The target was an RNA polymerase sigma-70 region 4 domain-containing protein: MSRTYTTADIIQAAQWIWNGGPWKPSVEPGMPPPPTAPQHHGNNIVTMIDLQLAIDDYTLTCEPSKQRKHLARLAAFREVYGYDQTYATAAQRLGITRQTVKQWADQTLMTLTEYANSTYYMPDDNEGMA

The starting nanobody, numbered sequentially along its chain, was: EVQLVESGGGLVQPGGSLRLSCAASGFTVSNNPMSWVRQAPGKGLEWIGRIARTGVAVYNPSLKSLVTISRDNSKNTLYLQMNSLRAEDTATYYCATATLDIRTIEIMEYWGQGTTVTVSS

Every structure and outcome here was a computer prediction, with nothing measured in a lab.

In round 1, tighter binding was computed for T54R/A57I. In the binder's CDR2, Thr54 had only grazed target Tyr121, whereas the longer arginine lay against target Tyr120. Binder position 57 made no steady contact either way, so arginine seemed the likelier contributor, though neither substitution was tested alone. This variant became the reference, the best design so far.

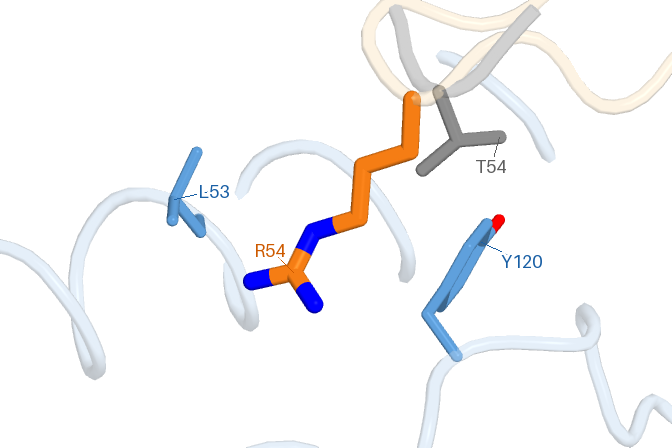
T54R near target Leu53 and Tyr120, with the old binder overlaid on the new pose (old side chain gray, new orange, target blue). Here and below, any dashes link polar atoms that lie close in one sampled model; some don't hold up in repeat predictions, and the text doesn't count them.

In round 2, R54S/R103L sent predicted affinity sharply down. Binder Arg54 had touched target Tyr120, and Arg103 in CDR3 had made a backbone hydrogen bond to target Arg78. The variant could not be placed reliably, leaving the cause unresolved, and the reference stood.

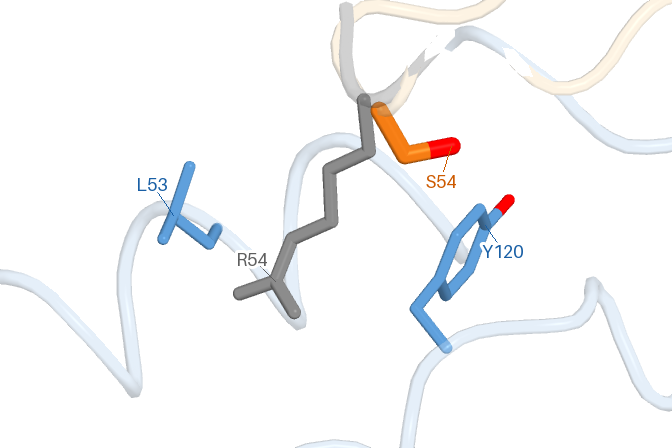
R54S overlaid on the earlier pose, near target Leu53 and Tyr120.

The I107V variant of round 3 was predicted to bind about as strongly as the reference. One carbon shorter, this CDR3 side chain lost target Gln67 but kept Leu60 and Leu71, suggesting that the hydrophobic contacts mattered more. Isoleucine was retained.

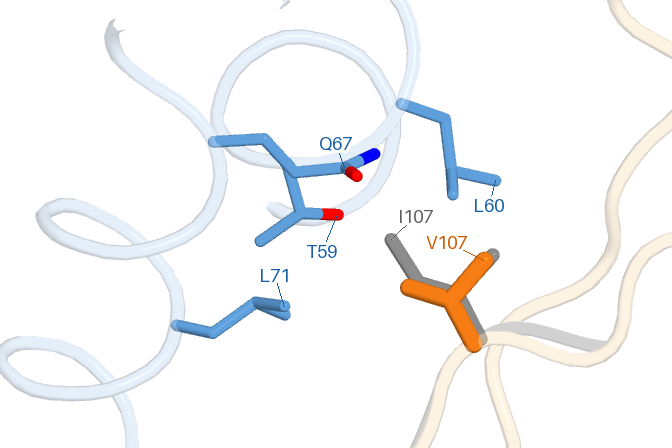
I107V beside target Leu60, Gln67 and Leu71.

The bottom line on T99S/R103H, in round 4, was much poorer predicted binding. In CDR3, Thr99 had only brushed target Leu60, while Arg103 had bonded through its backbone to target Arg78. A changed loop shape was conceivable, but no dependable complex emerged to show it. Both substitutions were dropped.

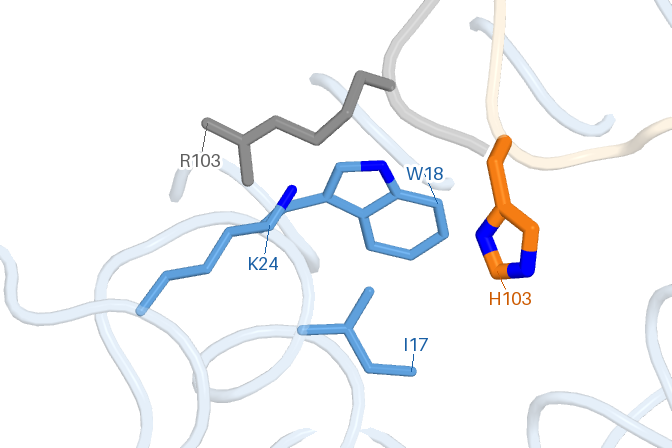
R103H overlaid on the earlier pose, near target Ile17, Trp18 and Lys24.

For the V56R variant of round 5, predicted binding improved. The CDR2 valine had scarcely reached target Met122, but arginine rested against target Tyr120, plausibly because its long, flat-tipped cationic side chain suited an aromatic ring. Binder Ala52 also gained contact with target Thr61. This became the reference.

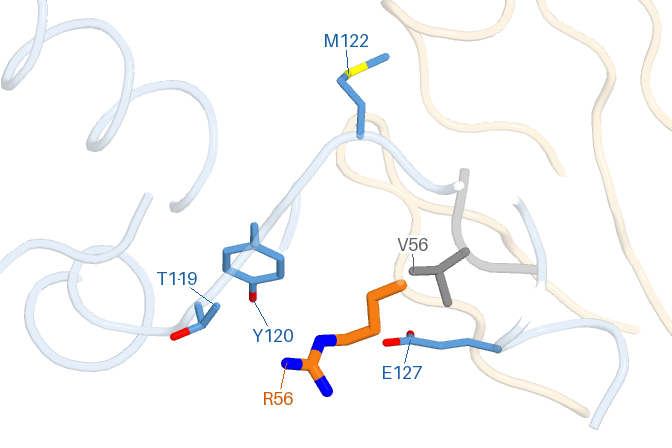
V56R near target Tyr120, Met122 and Glu127.

Against that reference, round 6's R54V/T99D was predicted to be far worse. Binder Arg54, by now lying against target Leu53, gave way to a short valine, and Asp99 brought charge to a CDR3 position near target Leu60. Either could have hurt, but without a trustworthy structure the cause stayed open. Neither was kept.

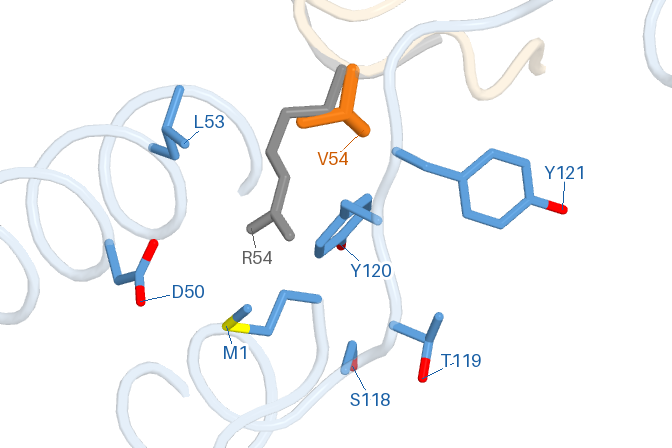
R54V overlaid on the earlier pose, near target Leu53, Tyr120 and Tyr121.

In round 7, weaker binding was computed for R53F. Arg53 in CDR2 had contacted target Leu53 and formed a salt bridge with Asp56. Phenylalanine touched both, plus target Asp57, but offered these acids no countercharge, which probably explained the loss. Arginine stayed.

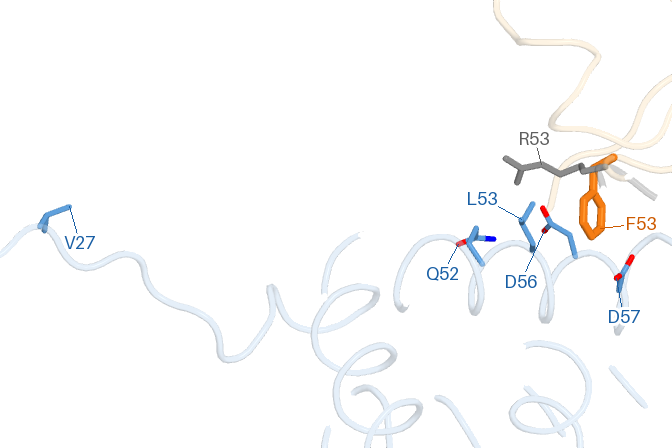
R53F beside target Leu53, Asp56 and Asp57.

In round 8, G55S/I105S lowered predicted affinity steeply. Gly55 in CDR2 had no steady contact, while Ile105 in CDR3 had nestled against target Leu71, Leu74, Ala75 and Arg78. A small polar serine seemed ill suited to that mostly hydrophobic patch, but the variant's placement was uncertain, and losing glycine's flexibility might also have mattered. The pair was discarded.

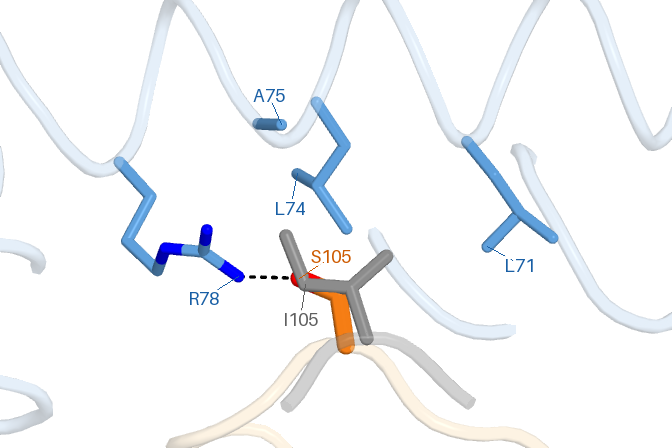
I105S beside target Leu71, Leu74, Ala75 and Arg78.

The R54S/I105L variant of round 9 was expected to bind about as strongly as the reference, which stayed in place. Binder Ser54 lost target Leu53 and only skimmed Asp57, and binder Arg50 lost its hydrogen bond to the backbone of target Cys62. Binder Leu105 gave up target Leu71 but held Leu74, Ala75 and Arg78. A similar hydrophobic side chain apparently sufficed there, and Arg54 seemed dispensable in this setting.

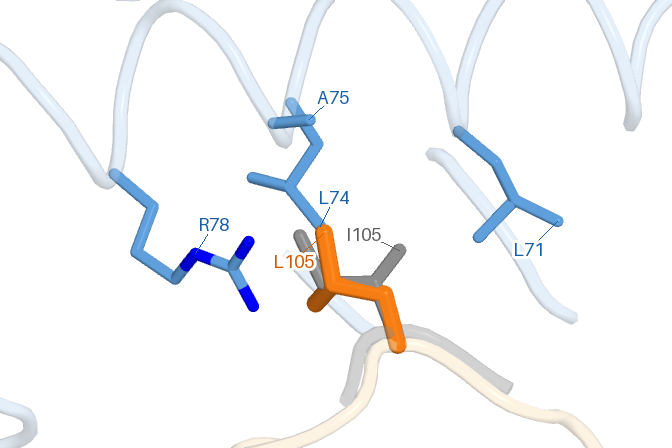
I105L beside target Leu71, Leu74, Ala75 and Arg78.

In round 10, I102F/I105E came down to poorer predicted binding. In CDR3, Phe102 kept target Ile17 and the backbone hydrogen bond to Trp18, but traded packing against Trp18 for Gln52 and Ile55. Binder Glu105 lost target Leu71 and formed a salt bridge with Arg78, whose bond to the backbone of binder Arg103 disappeared. The new contacts apparently did not repay the losses, and neither substitution was kept.

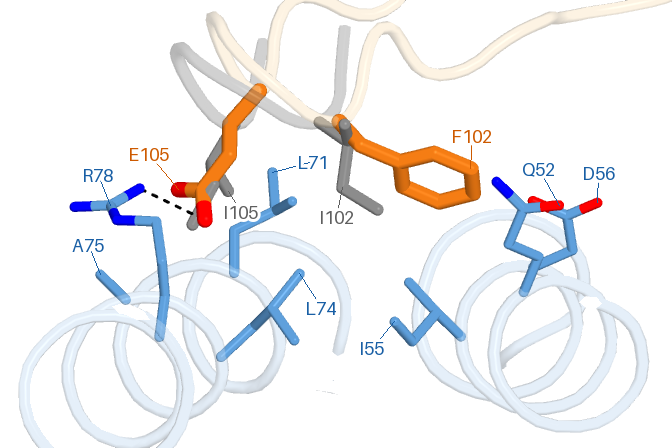
I102F/I105E near target Gln52, Ile55, Leu71 and Arg78.

For round 11's I102N/R103W, predicted binding deteriorated greatly. Polar asparagine replaced the CDR3 isoleucine that had sat against target Ile17 and Trp18, and bulky tryptophan replaced its neighbor. No credible arrangement was found, so contacts could not apportion the damage. The reference was unchanged.

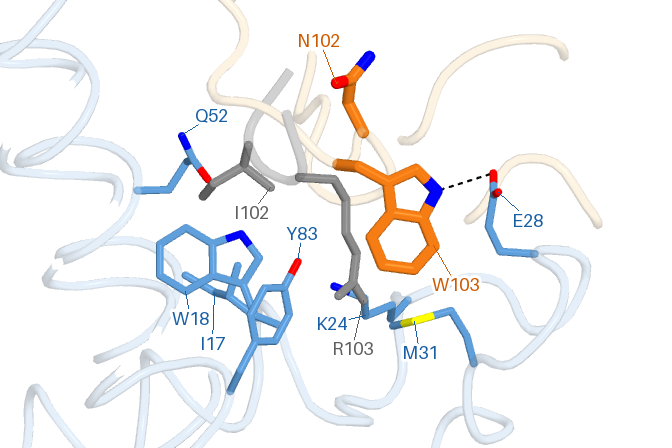
I102N/R103W near target Ile17, Trp18 and Tyr83.

Compared with the reference, round 12's P33V/R50H was predicted to be better. In CDR1, Pro33 had touched target Leu60, and valine reached Thr61 as well. In CDR2, His50 kept arginine's contact with target Thr61 and its bond to the Cys62 backbone, but lost Pro64 and the bond to the Leu60 backbone. Binder Arg54 gained target Tyr121, and binder Arg56 hydrogen-bonded to target Thr61, suggesting that the loop had settled more favorably. Both substitutions were carried forward.

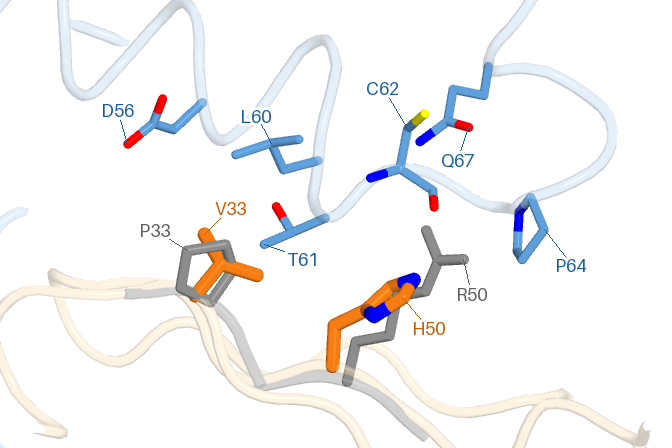
P33V/R50H near target Leu60, Thr61, Cys62 and Pro64.

In round 13, much weaker binding was computed for A98D/I107L. In CDR3, Ala98 had lightly touched target Leu60, and Ile107 had lain against target Leu60, Gln67 and Leu71. Charge beside those leucines was a plausible culprit, but so was the altered branching at binder position 107, and no reliable structure settled it. Both were dropped.

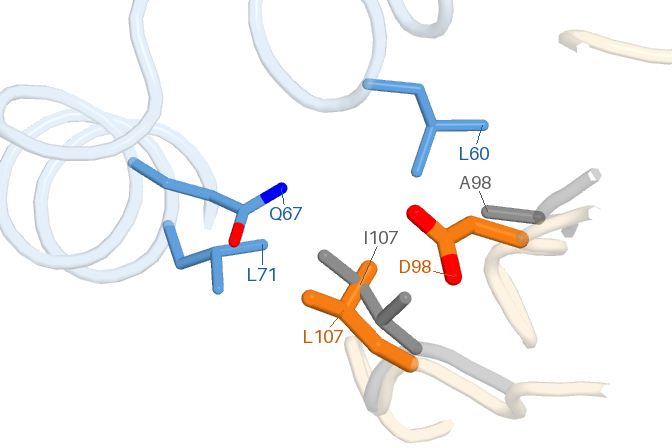
A98D/I107L near target Leu60, Gln67 and Leu71.

In round 14, H50P/L100I moved predicted affinity up. Binder Pro50 kept target Thr61 but could not donate histidine's hydrogen bond to Cys62, which framework Trp47 of the binder now touched. In CDR3, Ile100 added target Ile55 to leucine's contacts with Thr59 and Leu60. Extra packing may have outweighed the lost bond, and the pair entered the reference together.

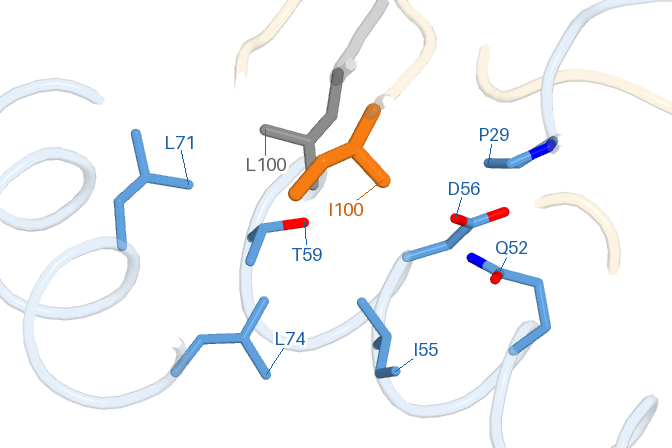
L100I near target Ile55, Thr59 and Leu74.

The R54S/T99I variant of round 15 was predicted to bind far less strongly and was set aside. By then binder Arg54 contacted target Leu53, Tyr120 and Tyr121, paired with Asp57 and hydrogen-bonded to the Tyr115 backbone. Serine may therefore have cost more than in round 9, but the variant had no convincing placement, and Ile99 in CDR3 could also have been responsible.

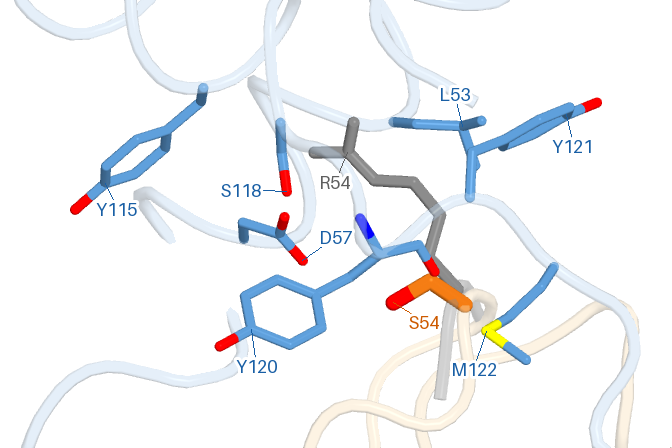
R54S overlaid on the earlier pose, near target Asp57, Tyr115, Tyr120 and Tyr121.

The verdict on I105E, in round 16, was much poorer predicted binding. Glutamate still touched target Leu71, Leu74 and Ala75, and added a salt bridge to Arg78 and a hydrogen bond to the Ala75 backbone. However, binder Ile100 lost target Ile55, and binder Arg103 again lost its bond to target Arg78. Putting a charge on this greasy patch probably cost more than the new bonds returned, and isoleucine stayed.

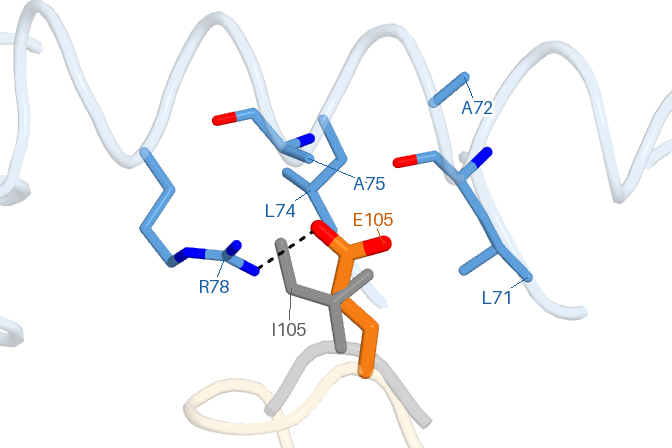
I105E beside target Leu71, Leu74, Ala75 and Arg78.

The best design came from round 14, carried P33V/R50P/T54R/V56R/A57I/L100I, and was predicted to bind far better than the start: EVQLVESGGGLVQPGGSLRLSCAASGFTVSNNVMSWVRQAPGKGLEWIGPIARRGRIVYNPSLKSLVTISRDNSKNTLYLQMNSLRAEDTATYYCATATIDIRTIEIMEYWGQGTTVTVSS

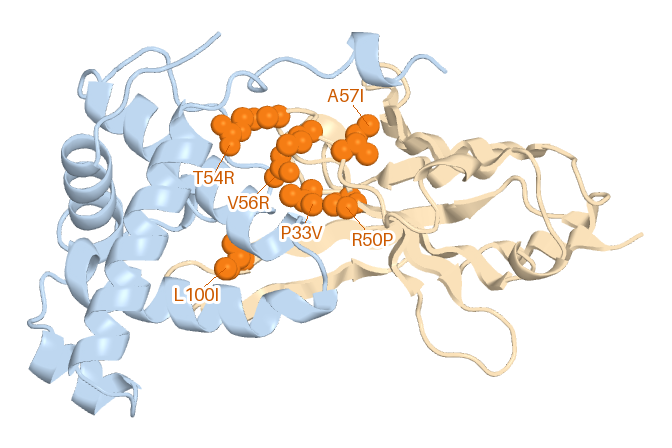
The final complex, with the target pale blue, the binder pale orange and side chains differing from the start as orange spheres.

The predictions favored aliphatic CDR3 side chains against the target's helices: binder Ile100 on target Ile55, Thr59 and Leu60, Ile102 on target Ile17 and Trp18, Ile105 on target Leu71, Leu74 and Ala75, and Ile107 on target Leu60 and Leu71. Valine at 107 was tolerated, as was leucine at 105 within a pair. In CDR2 they favored arginines, with Arg53 pairing with target Asp56, and Arg54 and Arg56 reaching target Asp57 and Tyr120. Nonpolar binder residues Val33, Trp47 and Pro50 covered the target from Leu60 to Pro64.

The clearest things to avoid in the binder were a negative charge at 105 and an uncharged aromatic at 53. Replacing Arg103, putting aspartate at 98 or 99, and placing small polar residues at 102 or 105 also accompanied large predicted losses, though these were tested only in pairs.